# Side-chain swaps in a minibinder against 4a-hydroxytetrahydrobiopterin dehydratase

The target was 4a-hydroxytetrahydrobiopterin dehydratase from Gammaproteobacteria.

Target sequence: MSKLNDDLSKKKCQPCEGGLDPMTYDEAKHLLSKLSNGWILSQDGKKIYKDYKTKNYYEITSLINLVIWLSNKEDHHPEINFSYNTARITYFTYAINGLSENDFICASKIDLATKI

Starting binder: SKQERETLKSLILASKLKLNLIKASPQFSYDDLADFIKFLFRNNMGVEVEATVSKKGELKVSTKSGGMKSIVKEFKEEVQELIKKFQ

Modelled complex:
Amino acid sequence: MSKLNDDLSKKKCQPCEGGLDPMTYDEAKHLLSKLSNGWILSQDGKKIYKDYKTKNYYEITSLINLVIWLSNKEDHHPEINFSYNTARITYFTYAINGLSENDFICASKIDLATKI
Amino acid sequence: SKQERETLKSLILASKLKLNLIKASPQFSYDDLADFIKFLFRNNMGVEVEATVSKKGELKVSTKSGGMKSIVKEFKEEVQELIKKFQ
């Protein structure tokens, strides 16, 4: 059974129905600790985000293409803000007005793709 | 064009990110890479390509769009080299 950061990345996002409670701040901090450095939990505990800076535009668009593909694959979509050589990827689950496990699953897969 | 070459670099690098996923997790496979390549060309260049990656990592990418054949060939060559480095 899994006890490492790799366990999040092996999961698949599941539909998140409205009416469920979002993660508590403490639950979110626990899962945040399993992600790469640079993922930040928002002050209100409802979002996680990570900033990327690259040397050029094609490196930023390559990241964006991967994230878009992953979002379609998992049927769970982040907010993406980017400019020439920067991007912010933000996960938030609108159906529950807060964080779900899906947000962390997707973040962990981006971490795997951008490792090394 | 200059724009097309920058886009090509982006698609090659995006393919490397996808290979990192395949290396790191068994839920991702070379079939996922082939699907990703089709996605990349459709969404970034408006070109439909045929793409397969064999279990041994042999990449095949082709297009019927005559104006795009040299770009698709360069993409295939660069990504094939990336796949070899992963093996």

All structures and binding effects described here were predicted by computation, and none was measured.

## Trial 1: p.Leu13Asp and p.Phe36Asn

Leu13, in the binder's first helix, lay against target Tyr58, Glu59 and Ser62, while Phe36, in its second helix, covered target Asn65, Leu66 and Trp69. With aspartate and asparagine in their places, predicted binding was far weaker, and the starting design remained the current lead. No reliable bound arrangement emerged. Lost hydrophobic surface and a negative charge near target Glu59 were both plausible causes, but the trial could not separate them.

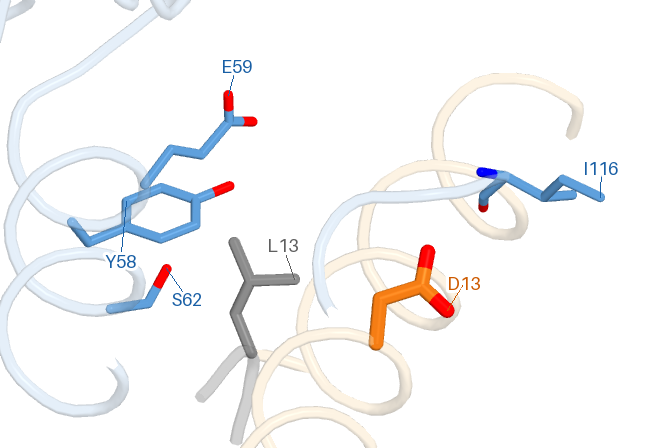
The p.Leu13Asp swap, overlaid on the earlier pose near target Tyr58, Glu59 and Ser62, with the old side chain gray, the new one orange and target residues blue. In every panel, a dashed line is a polar contact in that particular model; some don't hold up in repeat predictions, and the text doesn't count them.

## Trial 2: p.Phe28Ala and p.Phe36Ala

Two binder rings were cut back to alanine: Phe28, a loop residue resting on target Trp69 and Lys109, and Phe36, which also met Trp69. Computed binding went down sharply, and the pair was discarded. The variant could not be placed with confidence. Methyl groups probably could not replace the broad aromatic surfaces around target Trp69, although each swap's share of the loss was unknown.

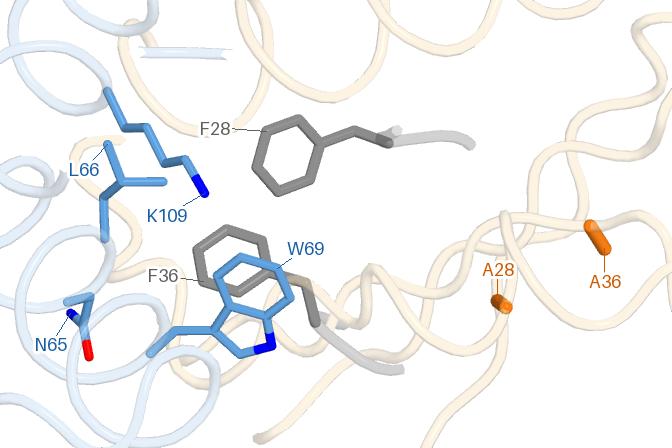
The p.Phe28Ala and p.Phe36Ala swaps, overlaid on the earlier pose beside target Asn65, Leu66, Trp69 and Lys109.

## Trial 3: p.Glu6Phe and p.Leu21Phe

Phenylalanine replaced two residues of the binder's first helix. Glu6 had only grazed target Tyr58, whereas Leu21 had nestled among target Lys109, Leu112 and Ala113. The combination was computed to be highly unfavorable and was dropped. Its contacts were uncertain. A ring may have been too bulky for the space that leucine filled, but an effect of position 6 could not be excluded.

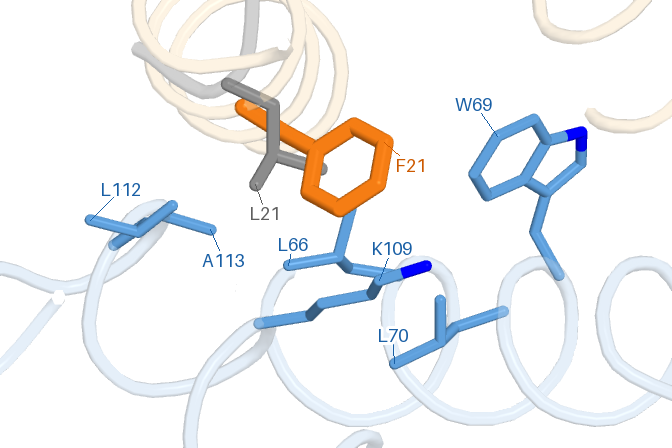
The p.Leu21Phe swap with target Leu66, Trp69, Leu70, Lys109, Leu112 and Ala113.

## Trial 4: p.Ser10Ile

Binder Ser10, in the first helix, sat against target Tyr58 and hydrogen-bonded to target Thr61 and the backbone of Tyr58 and Ser62. Isoleucine here made predicted binding much weaker, so serine stayed. The model gave no dependable complex. Isoleucine has no hydroxyl to make those bonds, and its larger, branched side chain probably crowded a close approach between helices.

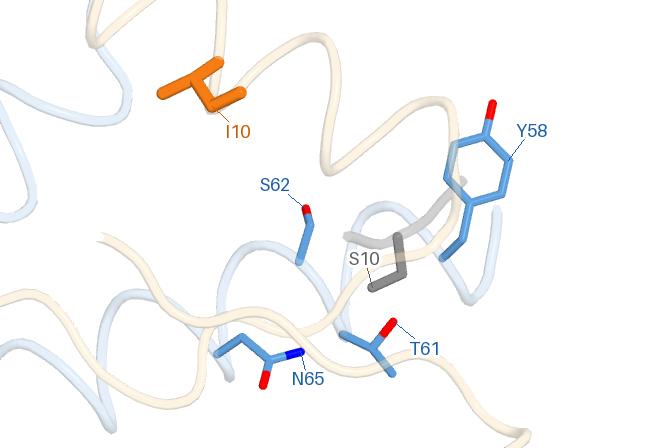
The p.Ser10Ile swap, overlaid on the earlier pose near target Tyr58, Thr61, Ser62 and Asn65.

## Trial 5: p.Leu40Phe

Leu40, in the binder's second helix, leaned on target Asn65. When it became phenylalanine, computed binding fell steeply, and the swap was rejected. No trustworthy placement was found. Since both residues are hydrophobic, the likely difficulty was the size and rigid shape of the ring.

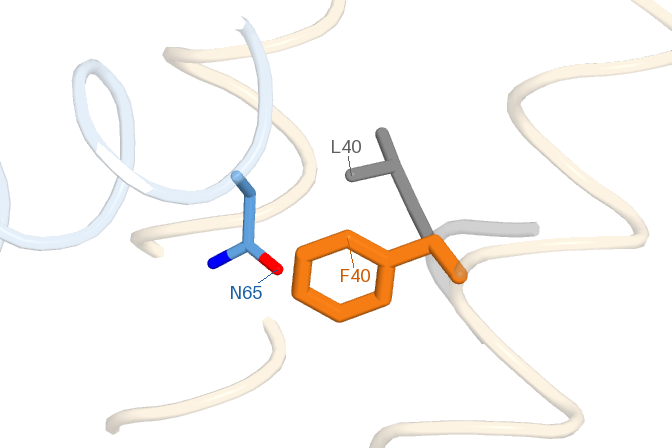
The p.Leu40Phe swap beside target Asn65.

## Trial 6: p.Ser25Asn

Ser25, in a binder loop, made only glancing contact with target Ser9, Lys10 and Leu112. With asparagine, predicted binding was stronger, and this variant became the current lead. The new side chain hydrogen-bonded to the backbone of target Ser9. Its amide apparently reached a partner that the shorter serine could not engage steadily.

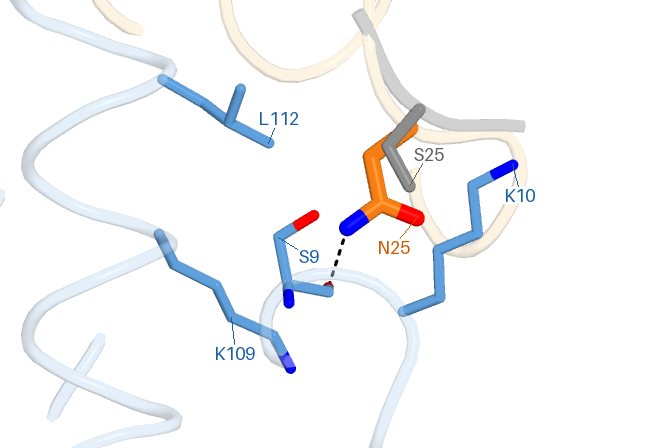
The p.Ser25Asn swap with target Ser9, Lys10, Lys109 and Leu112.

## Trial 7: p.Gln27Glu

In the same loop, binder Gln27 hydrogen-bonded to target Lys109 and the backbone of target Lys10 and Lys11. The swap to glutamate was computed to be unfavorable and was not kept. Glu27 merely brushed those lysines and target Lys12, and a hydrogen bond from binder Asp35 to target Trp69 also disappeared. An acid might seem suited to so many lysines, but glutamine can donate hydrogen bonds as well as accept them, which probably mattered more than charge.

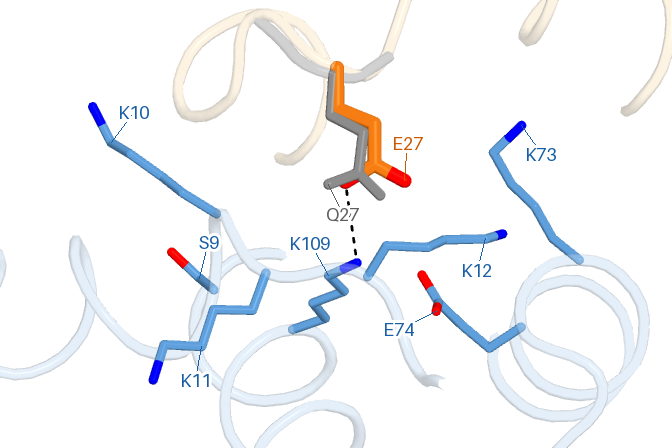
The p.Gln27Glu swap among target Lys10, Lys11, Lys12 and Lys109.

## Trial 8: p.Ala14Ile and p.Leu17Gln

In the binder's first helix, Ala14 touched target Ser62, and Leu17 bridged target Leu66 and Ala113. They became isoleucine and glutamine, respectively. Computed binding went far down, leaving the current lead unchanged. The resulting complex was too uncertain to interpret. Crowding at position 14, a polar amide on a nonpolar patch at position 17, or both could have been responsible.

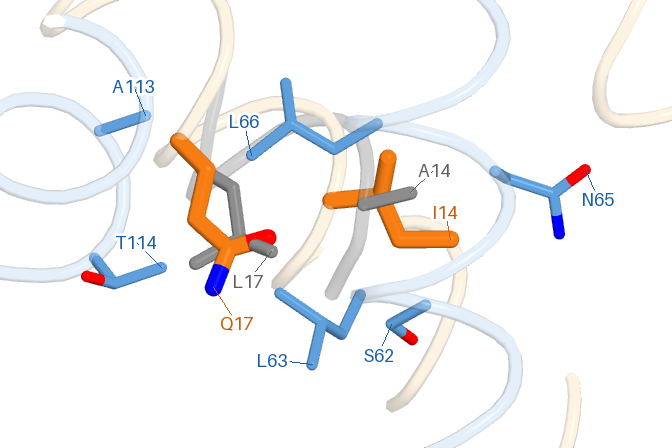
The p.Ala14Ile and p.Leu17Gln swaps near target Ser62, Leu66 and Ala113.

## Trial 9: p.Asn20Gln

Binder Asn20, in the first helix, rested on target Ala113 and hydrogen-bonded to its backbone. Lengthening it to glutamine left predicted binding essentially unchanged, and asparagine was retained. Gln20 made both contacts, although binder Leu17 lost touch with target Ala113. Either amide seemed able to serve here.

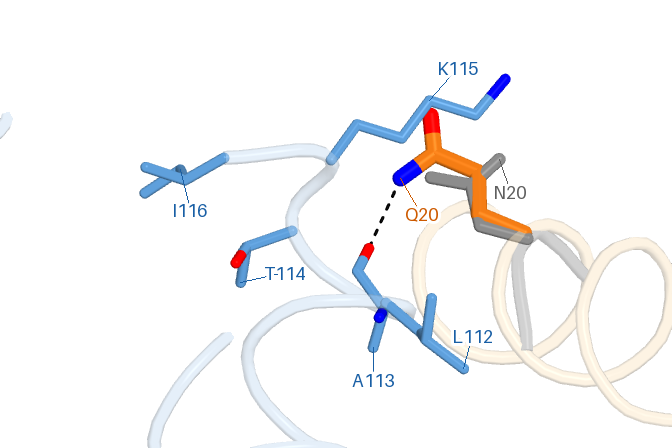
The p.Asn20Gln swap beside target Leu112 through Ile116.

## Trial 10: p.Leu13Asn and p.Ser29Thr

Binder Leu13, lying against target Tyr58, Glu59 and Ser62, became asparagine, and binder Ser29, a loop residue with no lasting target contact, became threonine. Computed binding went up, and both swaps entered the current lead.

Asn13 still touched target Tyr58 and Ser62 and now hydrogen-bonded to the latter. That serine also gained hydrogen bonds with the side chain and backbone of binder Ser10 and the backbone of binder Ala14. Binder Thr29 still had no steady partner, so this polar network was the likelier explanation, though neither swap was tested alone. Aspartate at position 13, in trial 1, had differed in being charged, lacking a side-chain donor and arriving with the loss of binder Phe36.

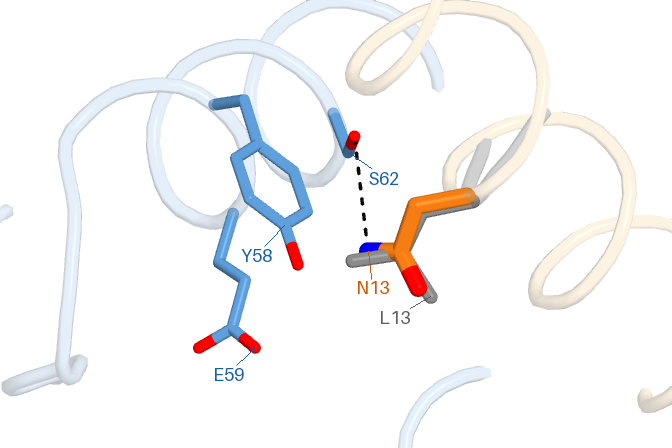
The p.Leu13Asn swap with target Tyr58, Glu59 and Ser62.

## Trial 11: p.Leu21Ile and p.Asp35Tyr

Isoleucine replaced binder Leu21, which met target Lys109, Leu112 and Ala113. Tyrosine replaced Asp35 of the binder's second helix, which at this stage only skimmed target Trp69. Predicted binding was much weaker, and neither swap was kept.

Ile21 contacted target Leu66 and Ala113 but gave up Lys109 and Leu112, while Tyr35 hardly engaged target Trp69. Binder Gln27, Phe28 and Asp32 lost their packing with target Lys12, Leu70 and Trp69, respectively. Either isoleucine's branching near the backbone or tyrosine's bulk may have shifted this region.

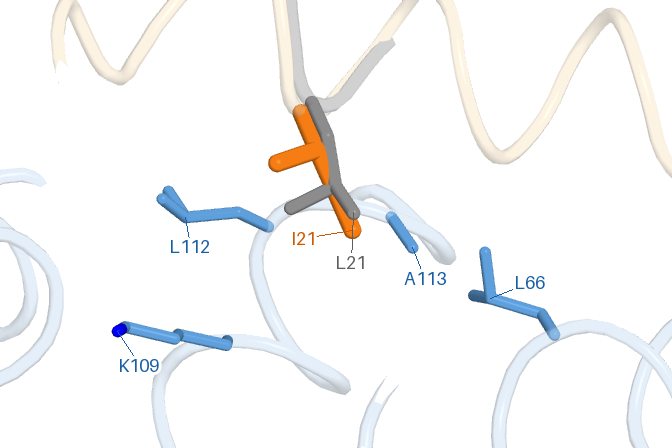
The p.Leu21Ile swap among target Leu66, Lys109, Leu112 and Ala113.

## Trial 12: p.Lys18Met

Lys18, in the binder's first helix, stretched across target Leu66 and Trp69. Methionine in its place was computed to be favorable and joined the current lead. Met18 touched the same residues, so the contacts alone did not explain the gain. It plausibly preserved the long, flexible shape while avoiding the cost of holding a charge against a hydrophobic surface.

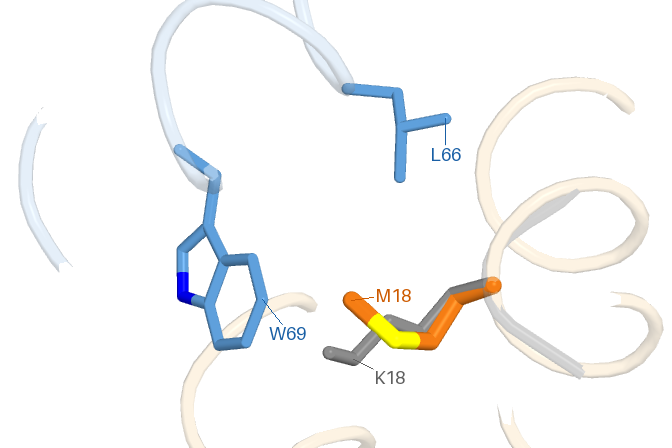
The p.Lys18Met swap beside target Leu66 and Trp69.

## Trial 13: p.Leu21Gln

Binder Leu21, still seated against target Lys109, Leu112 and Ala113, was changed on its own to glutamine. Computed binding went down, and leucine stayed. Gln21 kept contact with target Lys109 and Ala113 and added a hydrogen bond to the Lys109 backbone, but it lost Leu112. The new bond apparently did not repay the lost hydrophobic packing and the cost of taking an amide out of water.

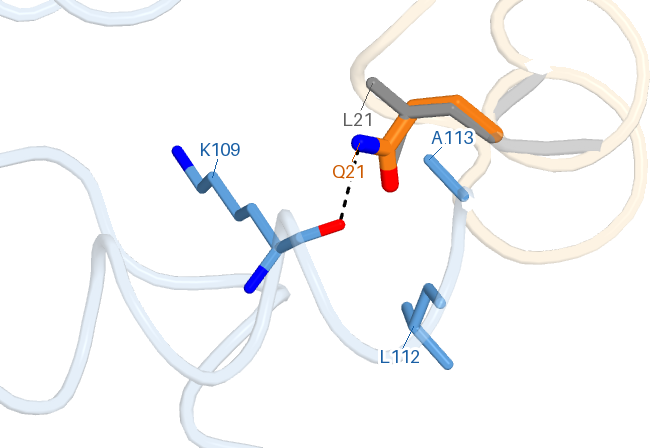
The p.Leu21Gln swap with target Lys109, Leu112 and Ala113.

## Trial 14: p.Glu6Leu

Binder Glu6, at the fringe of target Tyr58, became leucine. Predicted binding held about level, so the current lead kept glutamate. Leu6 made equally little contact, suggesting that the position lay too far out for leucine to bury useful surface. This tolerance hinted that p.Leu21Phe had been the more damaging swap in trial 3, although phenylalanine at position 6 was never tested alone.

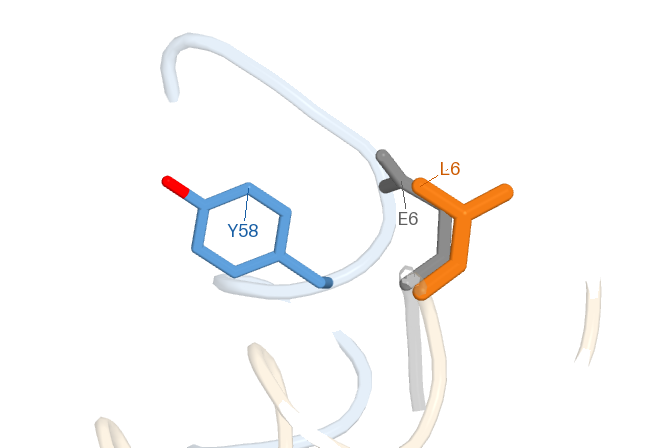
The p.Glu6Leu swap near target Tyr58.

## Trial 15: p.Asn20Gln

Glutamine was tried again at binder Asn20, which now hydrogen-bonded to the backbone of target Lys115 as well as that of Ala113. Computed binding showed no clear change, and the swap was set aside. Gln20 kept the packing and hydrogen bond with target Ala113 but lacked the bond to Lys115, which therefore seemed to contribute little.

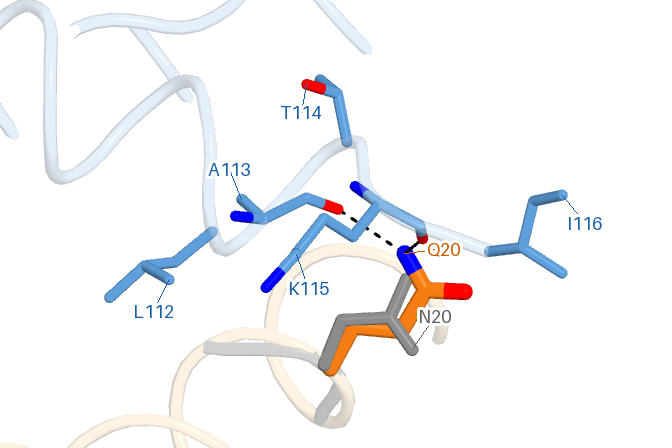
The p.Asn20Gln swap with target Ala113, Lys115 and their neighbors.

## Trial 16: p.Phe36Glu

Binder Phe36, spanning target Asn65, Leu66 and Trp69, was replaced by glutamate. The swap was computed to be strongly unfavorable and was discarded. No convincing bound structure remained. The probable cause was the exchange of an aromatic face for a charge on a largely nonpolar patch. Unlike trials 1 and 2, this trial isolated position 36, and all three were consistent with a need for a large hydrophobic residue there.

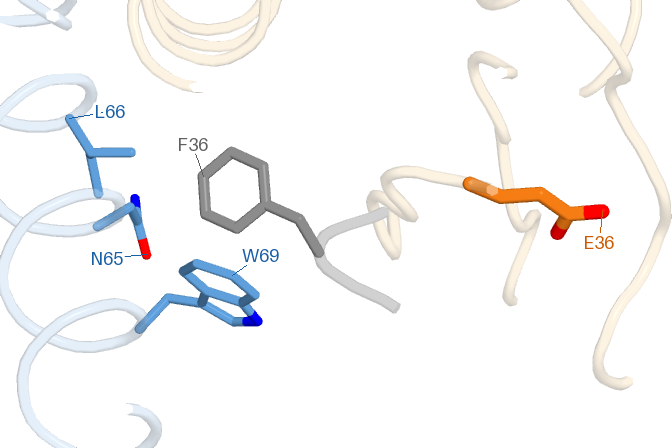
The p.Phe36Glu swap, overlaid on the earlier pose beside target Asn65, Leu66 and Trp69.

## The final design

The best design was the one from trial 12, carrying p.Leu13Asn, p.Lys18Met, p.Ser25Asn and p.Ser29Thr. Its predicted binding was far stronger than that of the starting design, and its interface was modelled with confidence.

Final binder: SKQERETLKSLINASKLMLNLIKANPQFTYDDLADFIKFLFRNNMGVEVEATVSKKGELKVSTKSGGMKSIVKEFKEEVQELIKKFQ

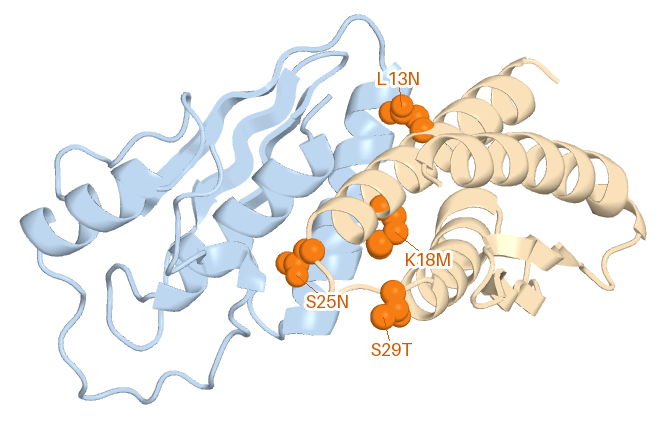
The whole final complex, with the target pale blue, the binder pale orange and the side chains that differ from the start as orange spheres.

## What this target wants from a binder

The predictions favored a hydrophobic center. Binder Phe28, Phe36 and Phe39 surrounded target Trp69, joined by Met18, which was preferred to lysine. Binder Leu17 and Leu21 extended this surface over target Leu66, Leu112 and Ala113. Fit also appeared to matter: leucine was preferred to phenylalanine at binder position 40, and every variant that altered Leu21 had weaker predicted binding.

On either side, the predictions favored neutral hydrogen-bonding residues. Binder Ser10 and Asn13, with the small Ala14, gathered around target Ser62, while binder Asn25 and Gln27 held the backbone of target Ser9 and Lys10. Binder position 20 accepted either amide, and position 6 accepted glutamate or leucine.

The computed results argued against removing the binder's Phe36 ring, adding bulk at its positions 10 and 40, placing polar or charged groups in the hydrophobic center, and trading its Gln27 for an acid merely because target lysines lay nearby.